Designing a minibinder against a Roadblock/LAMTOR2 domain

The target is a Roadblock/LAMTOR2 domain-containing protein from Micrococcales. The binding site centres on an exposed beta strand, with a patch of nonpolar side chains and an acidic stretch nearby.

The target sequence is: MLSPRVVLSASAQSDVDSTLDAAIRVAQQHLAESSEFDPFALVTDLDGRLLAADVDLSGLGKHPESDRIADATTNQLRSIVSTIRCAALTVNTRLSEMKTDAVEVRIEHREGAALLVFLPYKRPRFGGGIDFGDLRAYPAAPNIWT

The starting design, a minibinder of 77 residues, is: KRRVVNMREVESKEEFKEVKKELREWLKEKGVKNPKLKREFLEDEEGDRPRYIAAEYVEINPDPETLDEIIELLDEL

Predicted starting complex, target first:
Amino acid sequence: MLSPRVVLSASAQSDVDSTLDAAIRVAQQHLAESSEFDPFALVTDLDGRLLAADVDLSGLGKHPESDRIADATTNQLRSIVSTIRCAALTVNTRLSEMKTDAVEVRIEHREGAALLVFLPYKRPRFGGGIDFGDLRAYPAAPNIWT
Amino acid sequence: KRRVVNMREVESKEEFKEVKKELREWLKEKGVKNPKLKREFLEDEEGDRPRYIAAEYVEINPDPETLDEIIELLDEL
């Protein structure tokens, strides 16, 4: 067996759906305000509360690079796994095979689900809002609950 | 600075292992020193057959003119 499918409870599926939706909405808000955004994490805690993960960036300098922020965020998520049941790490990226920018969400649930999700987007040259495409999801290896 | 991911179907894990050398050497030839290249092998299902995906992540920080050229070439891979 190369990669068994994870069967999620209804509540875990709800956690994944709500955490993913929130991550997408926050990313869309960032993109409405700026051409890009720094990596960020949202979590659903054990009580079902949706929270932003607090990440200590003080050791990374004044203007840290995105992959350093993402690495620090991943380490923070790993350090708090006993207090959360779902985590989404969201980064701005370019999805080269589609020739478009994308919001990339790596979402993981304590029951063992891990997905890599992309929301492609384009900015029109002559005003207007950002054009968001359809979500694309891929199974992923766990990175937080390992 | 630009983060790029390429999602490419491969036929096997062996093919996934063989593809990486060309991209790293190509990036060095274009002036990207010590490129941050990460690769992930993903297994998926479409219908009743497996699909194998190579996810290749590159973080690039060349000058702006070179960056556009590199992005265009990565988009063609």
């Amino acid at each position: 067996m190369l990669s068994p499918r994870v069967v999620l409870s209804a509540s875990a599926q709800s956690d994944v759906d709500s955490t993913l939706d929130a991550a997408i909405r926050v990313a869309q808000q960032h993109l409405a305000e700026s051409s890009e955004f720094d990596p960020f994490a949202l979590v659903t805690d054990l009580d079902g509360r949706l929270l932003a993960a607090d990440v200590d960036l003080s050791g990374l300098g004044k203007h840290p690079e995105s992959d350093r922020i993402a690495d620090a965020t991943t380490n923070q998520l790993r350090s708090i796994v006993s207090t959360i049941r779902c985590a989404a790490l969201t980064v701005n990226t370019r999805l080269s095979e589609m020739k478009t920018d994308a919001v990339e969400v790596r979402i993981e649930h304590r029951e063992g689900a891990a997905l890599l999700v992309f929301l492609p987007y384009k900015r029109p040259r002559f005003g207007g809002g950002i054009d968001f495409g359809d979500l694309r999801a891929y199974p992923a290896a766990p990175n937080i609950w390992t | 600075k630009r983060r790029v991911v390429n999602m490419r179907e491969v036929e096997s894990k062996e093919e996934f292992k063989e593809v990486k050398k060309e991209l790293r050497e190509w990036l060095k030839e274009k002036g990207v020193k010590n490129p941050k290249l990460k690769r992930e092998f993903l297994e998926d299902e479409e219908g009743d057959r497996p699909r194998y995906i190579a996810a290749e992540y590159v973080e690039i920080n060349p000058d702006p003119e070179t960056l556009d050229e590199i992005i265009e070439l990565l988009d063609e891979l």

All structures and outcomes here are computed, and none has been confirmed by experiment.

The binder's first strand pairs with the target's backbone around R94 and S96, while its other two strands and third helix add side-chain contacts. Each variant is compared with the parent sequence, the best design so far, which it replaces only by ranking higher. Changes always refer to the binder.

The first variant is D44L, in the second strand, where the aspartate rests against target P139. The result is a large predicted loss, and the complex can no longer be placed with confidence. Leucine might seem a natural partner for proline, so the old contact does not explain this. The position may need a polar side chain.

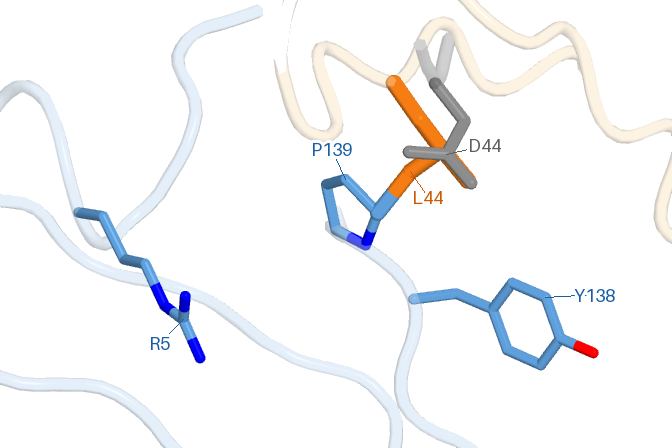
D44L near target R5, Y138 and P139, with the old side chain gray, the new one orange and target residues blue. Only one of the repeated predictions is pictured each time, with dashes for its possible hydrogen bonds; the text counts only contacts that most of the models share.

Next comes I53V+E59S+D75E. In the third strand, I53 packs against target Y138, and E59 touches target D67, close to the like charges of E65 and D67. Helical D75 lies against target S96 and K99. The variant ranks lower, with an uncertain binding geometry. Any relief of repulsion at position 59 may be outweighed by the smaller valine or longer glutamate.

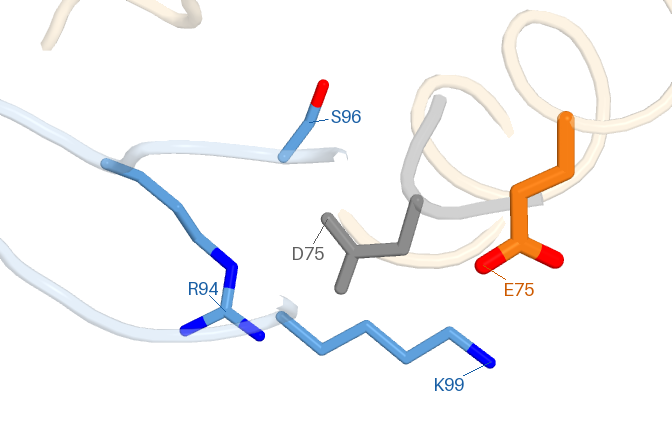
D75E with target R94, S96 and K99, superimposed on the parent's pose.

In R3D+K36H+E59H, the first-strand arginine being replaced hydrogen bonds to target T93 and R94 and forms a salt bridge with E104. K36, in the second strand, pairs with target E65 and D67, beside binder E59. Predicted binding is sharply reduced, and no dependable complex emerges. Removing two positive charges that face acidic residues is a plausible cause.

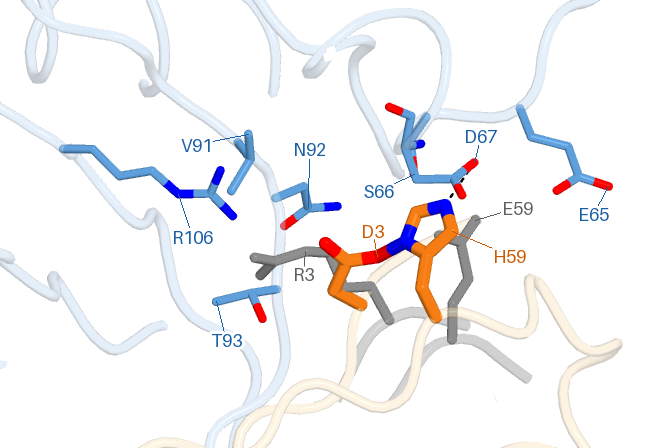
R3D and E59H among target E65, S66, D67, V91, N92, T93 and R106.

L42H+E43P+D75S alters the second strand and third helix. L42 grazes target L116 and residues 138 to 140, E43 contacts target L2 and the backbone of S3, and D75 meets target S96 and K99. This is a far poorer predicted binder, with no settled orientation. Proline lacks a backbone NH and could disrupt the strand, although its effect is not isolated.

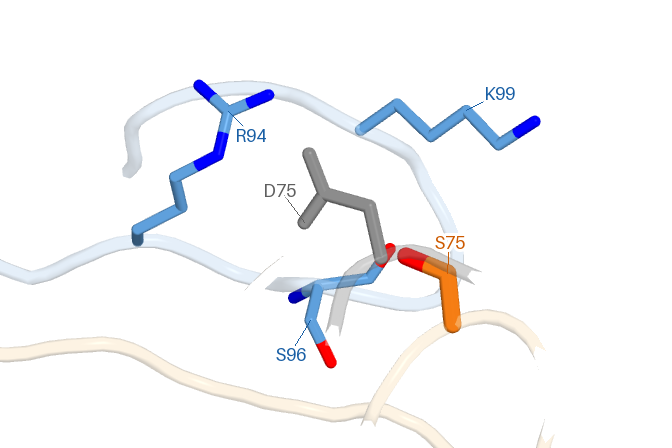
D75S beside target R94, S96 and K99, overlaid on the parent's pose.

R3Y+I71L+D75E changes the arginine that pairs with target E104, the helical isoleucine lying on target R94, and the aspartate at target S96 and K99. It ranks much worse, and its placement is unreliable. Two changes are conservative, which casts suspicion on the tyrosine, but D75E also appeared in an earlier loss.

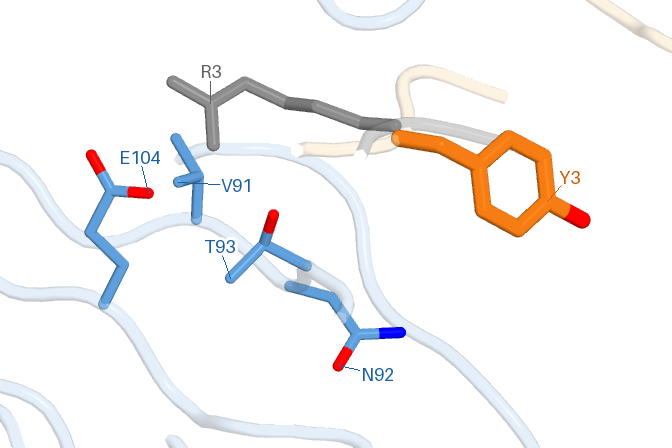
R3Y with target V91, N92, T93 and E104, shown on the parent's pose.

M7V+E43R+Y57H touches all three strands. M7 packs against target E97, F118 and Y138, E43 meets target L2 and S3, and Y57 hydrogen bonds to target R106. A large predicted loss follows, leaving the interface undefined. Valine may be too short to reach the aromatic rings, though either other change could contribute.

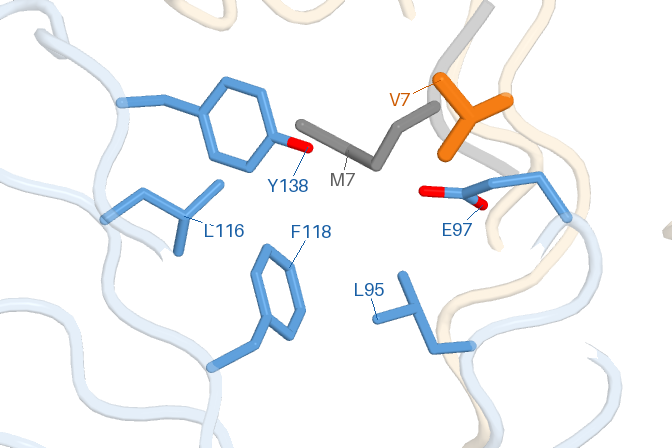
M7V near target L95, E97, L116, F118 and Y138, placed on the parent's pose.

K36A+E43D+D44V is confined to the second strand, where K36 bridges to target E65 and D67, E43 contacts target L2 and S3, and D44 touches target P139. Predicted binding is reduced, and the docking is uncertain. Alanine cannot form the salt bridges, and position 44 again becomes nonpolar. Either could matter.

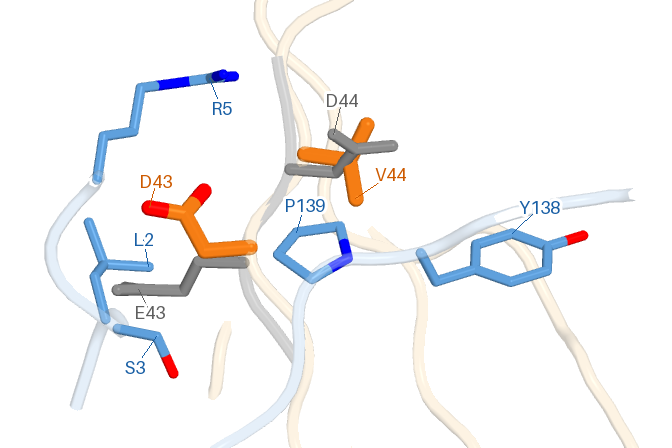
E43D and D44V with target L2, S3, R5, Y138 and P139.

The single change L74Q replaces a third-helix leucine that only brushes target S96. The variant ranks far lower and yields no trustworthy complex. So slight a contact hardly accounts for this, and the leucine may instead help hold the helix against the binder's own sheet.

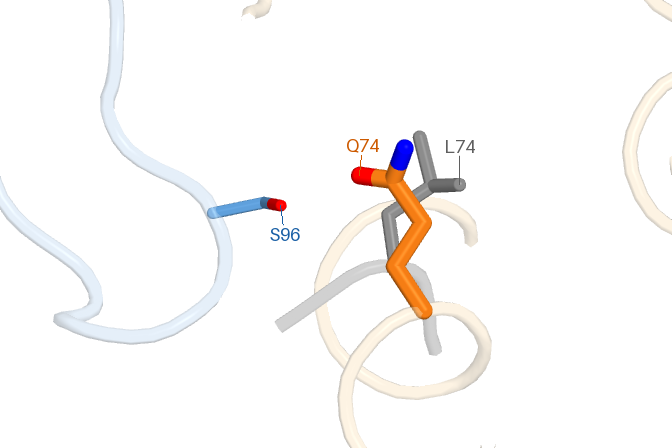
L74Q next to target S96.

K36V+Y57D+E76K replaces the lysine paired with target E65 and D67, the tyrosine bonded to target R106, and a helical glutamate with no lasting target contact. Predicted binding falls steeply, with no clear arrangement of the two chains. The lost salt bridges are again a candidate, and an aspartate at 57 could be repelled by target E104.

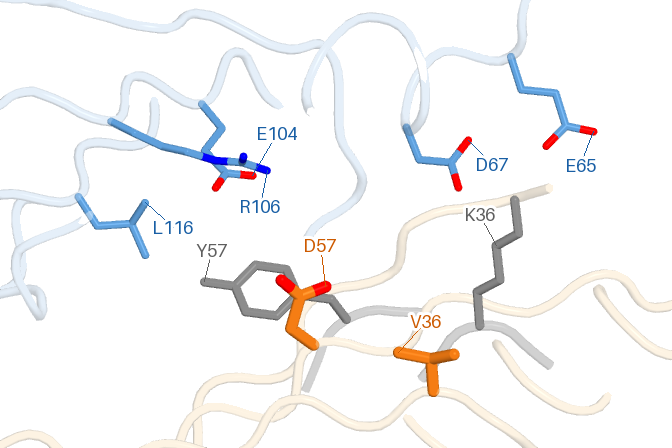
K36V and Y57D with target E65, D67, E104, R106 and L116.

In R2W+R3L+E59K, the original R2 pairs with target D101 while lying against the like-charged R94. R3 pairs with target E104, and E59 sits by target E65 and D67. The variant is a much poorer predicted binder whose position is unresolved. Lysine should suit those acidic neighbours, but any benefit may be masked by the loss of both arginines.

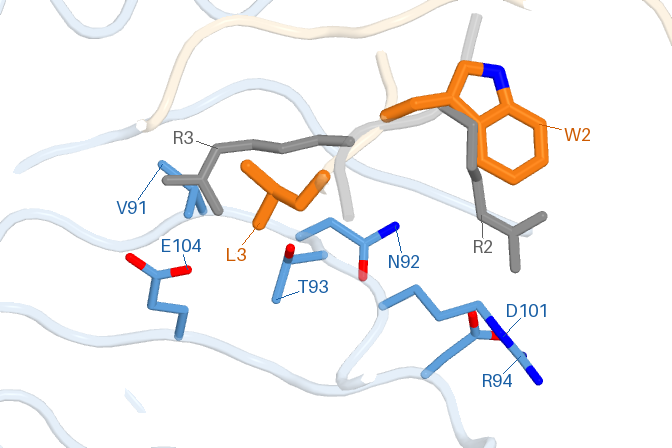
R3L and R2W with target V91, N92, T93, R94, D101 and E104, superimposed on the parent's pose.

E59G changes only the glutamate that touches target D67 and lies near E65. It brings a large predicted loss and no convincing complex. Removing an apparent repulsion is therefore not enough. Glycine gives up side-chain packing and favours strands poorly, which may cost more than the charge does.

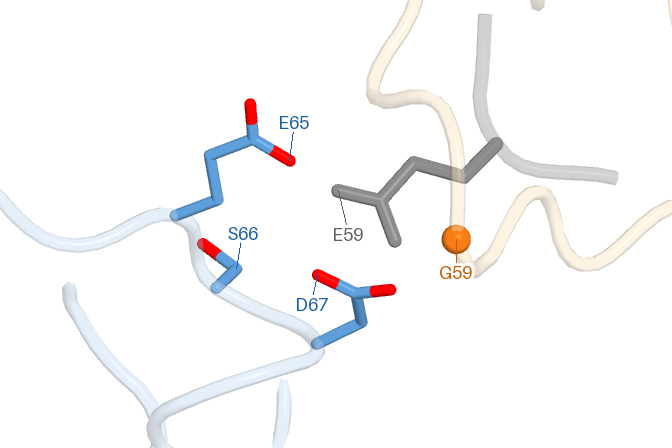
E59G near target E65, S66 and D67, overlaid on the parent's pose.

V4W+N6Q+I71N replaces two residues that pack on target R94, V4 and I71, along with the asparagine that hydrogen bonds to target S96. It ranks far worse, and the binding mode is left in doubt. A bulky tryptophan and a polar asparagine could both disturb the packing around the arginine's carbon chain.

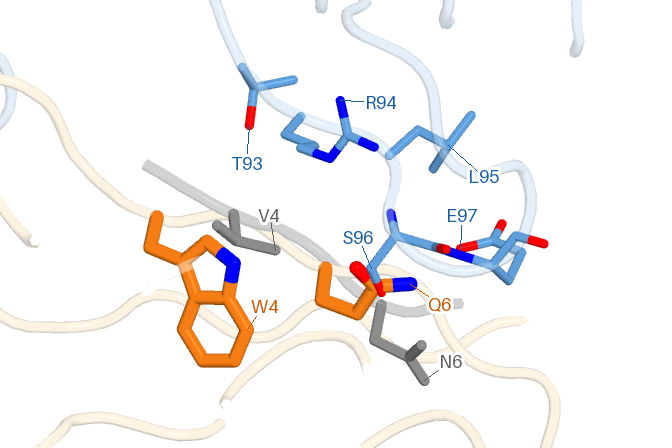
V4W and N6Q along target T93, R94, L95, S96 and E97, shown on the parent's pose.

N6D+M7E+E76D makes two first-strand positions acidic and shortens the noncontacting E76. N6 bonds to target S96, and M7 lies on target E97, F118 and Y138. Predicted binding is greatly reduced, with no reliable geometry. The new charges would probably sit poorly beside target E97 and the aromatic rings.

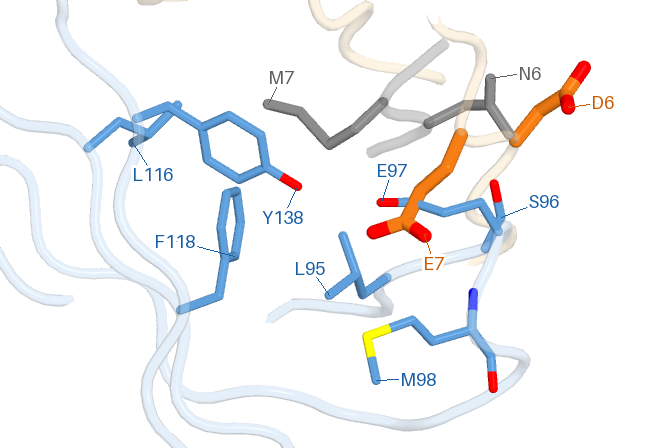
M7E and N6D with target L95, S96, E97, M98, L116, F118 and Y138, placed on the parent's pose.

K1M+R2D+P62A changes the terminal lysine paired with target E65, the arginine between target R94 and D101, and a loop proline with no stable target contact. This variant ranks higher and becomes the parent sequence. M1 packs on target E65 and D67 and hydrogen bonds through its backbone to E65, while D2 and A62 make no persistent contact. Binder R3 now packs on target V91 and T93, though it loses a hydrogen bond to T93, and V4 and V5 lose some packing. A better-seated N terminus may explain the gain, but no single change can take the credit.

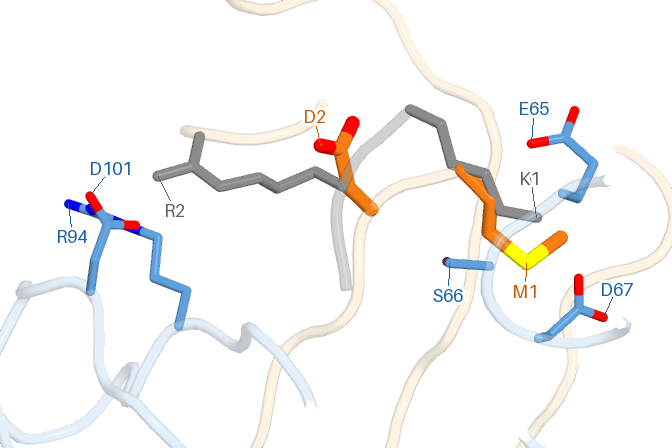
K1M and R2D with target E65, S66, D67, R94 and D101.

E46D shortens a loop glutamate that has no regular partner on the target. Predicted binding is improved, and the change is carried forward. D46 forms a salt bridge with target R5, although binder V5 loses one hydrogen bond to target S96. The shorter side chain presumably holds the same charge in a more useful place.

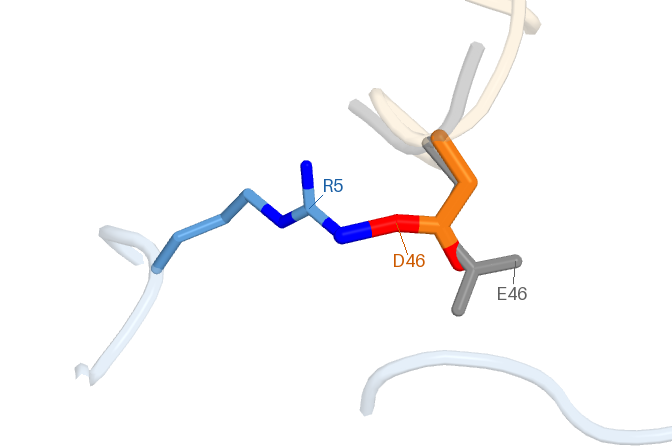
E46D beside target R5.

L73E puts a charge at a third-helix position that makes no sustained target contact. The variant ranks lower. E73 also stays clear of the target, but M1 loses its contacts with target E65 and D67, while binder V4, N6 and E72 gain others. The effect appears indirect, perhaps a shift in how the binder sits.

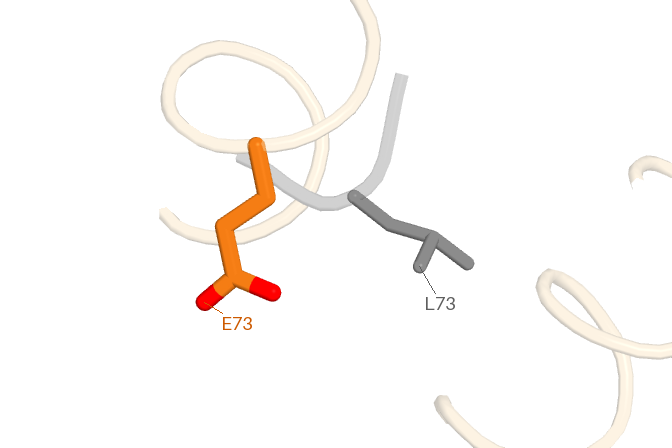
L73E, with no target residue close enough to be drawn.

In M1L+L42Y+E43V, the outgoing methionine contacts target E65, S66 and D67, L42 packs on target Y138, and E43 packs on target L2. The predicted loss is large, and the complex becomes uncertain. Tyrosine may crowd target Y138, or branched leucine may fit less well than flexible methionine. The parent sequence stands.

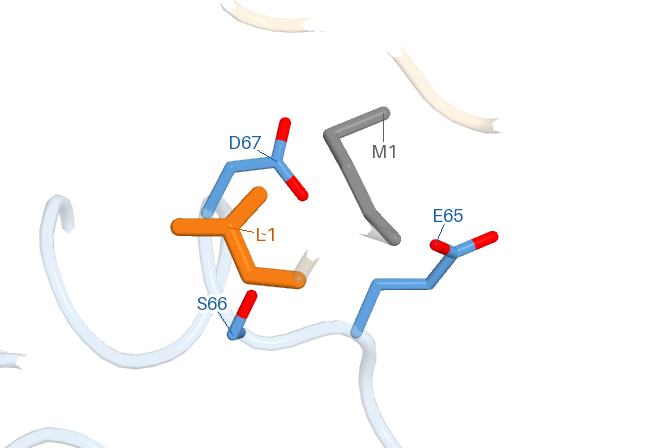
M1L near target E65, S66 and D67, superimposed on the parent's pose.

D2R+N6K+Y57H restores arginine in place of the noncontacting D2 and replaces N6 and Y57, which hydrogen bond to target S96 and R106 respectively. It is a better predicted binder and becomes the parent sequence. K6 keeps the bond to target S96 and adds packing and a salt bridge with E97. R2 regains its bridge to target D101, while H57 only skims target E104, R106 and L116. Binder L42 and D44 gain packing on target L116 and Y138 respectively, and R3 loses its bridge to target E104. The added charge pairs are a likely reason for the gain, though the changes are not separated. Evidently R2D is dispensable, and Y57H can be tolerated.

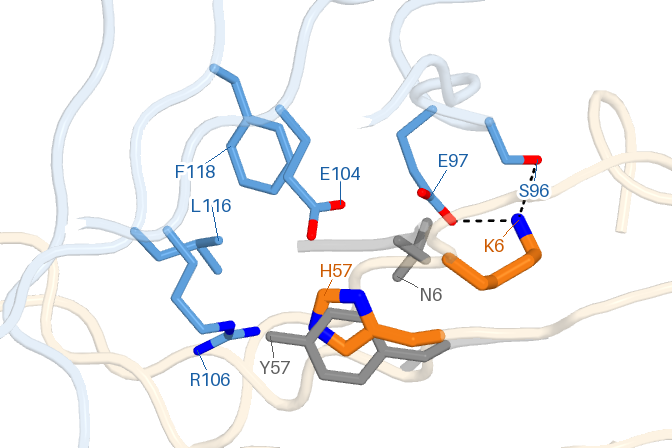
N6K and Y57H with target S96, E97, E104, R106, L116 and F118.

R3H replaces the arginine that now packs on target V91 and T93 and bonds through its backbone to T93 and R94. The variant ranks far lower, with no credible placement. Because the parent sequence already lacks the bridge to target E104, arginine's long, flexible shape probably matters along with its charge. This fits the earlier losses involving aspartate, tyrosine and leucine here.

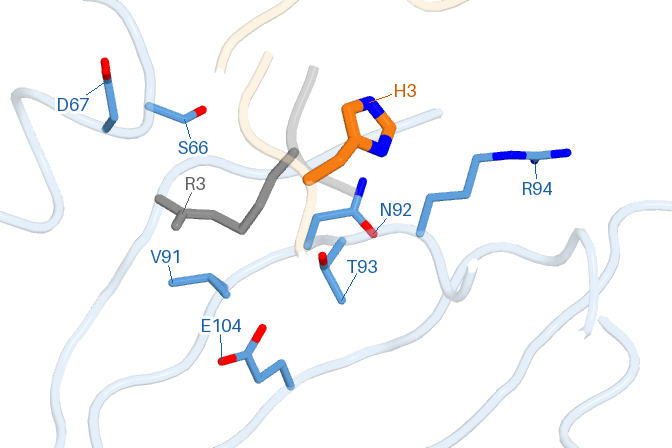
R3H among target S66, D67, V91, N92, T93, R94 and E104.

The best design is thus K1M+N6K+E46D+Y57H+P62A relative to the start. It ranks far higher than the starting design, and its interface is predicted with confidence.

Its sequence is: MRRVVKMREVESKEEFKEVKKELREWLKEKGVKNPKLKREFLEDEDGDRPRYIAAEHVEINADPETLDEIIELLDEL

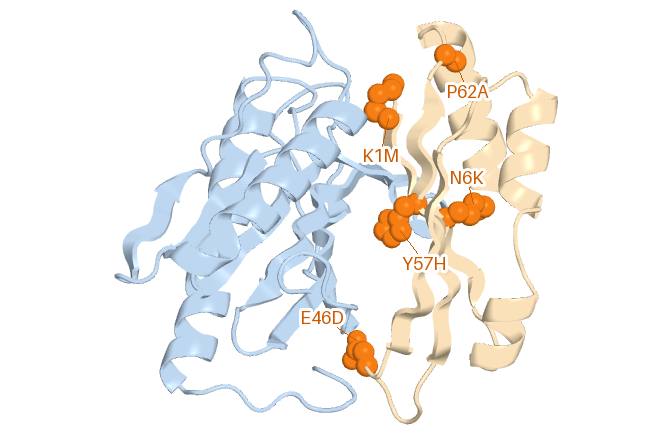
The final complex, with the target pale blue, the binder pale orange and side chains that differ from the start as orange spheres.

For this target, the predictions favour a binder strand that pairs with the backbone from T93 to E97. Along it they favour methionine at 1 against target E65 to D67, arginine at 3 over target V91 and T93, compact valines at 4 and 5, lysine at 6 facing target E97, and methionine at 7 on target F118 and Y138. Binder L42, D44 and I53 also pack on Y138. Around this centre, binder R2, K36, E40, D75 and E76 pair with target D101, D67, R106, R94 and K99 respectively. Aspartate is preferred to glutamate at 46, although its bridge to target R5 is not a steady feature of the final model.

The clearest changes to avoid, each a predicted loss on its own, are histidine at 3, leucine at 44, glycine at 59, and a polar replacement for the helical leucine at 73 or 74. Evidence from combined changes also argues, less firmly, against acidic residues at 6 and 7 and against removing the positive charge at 36.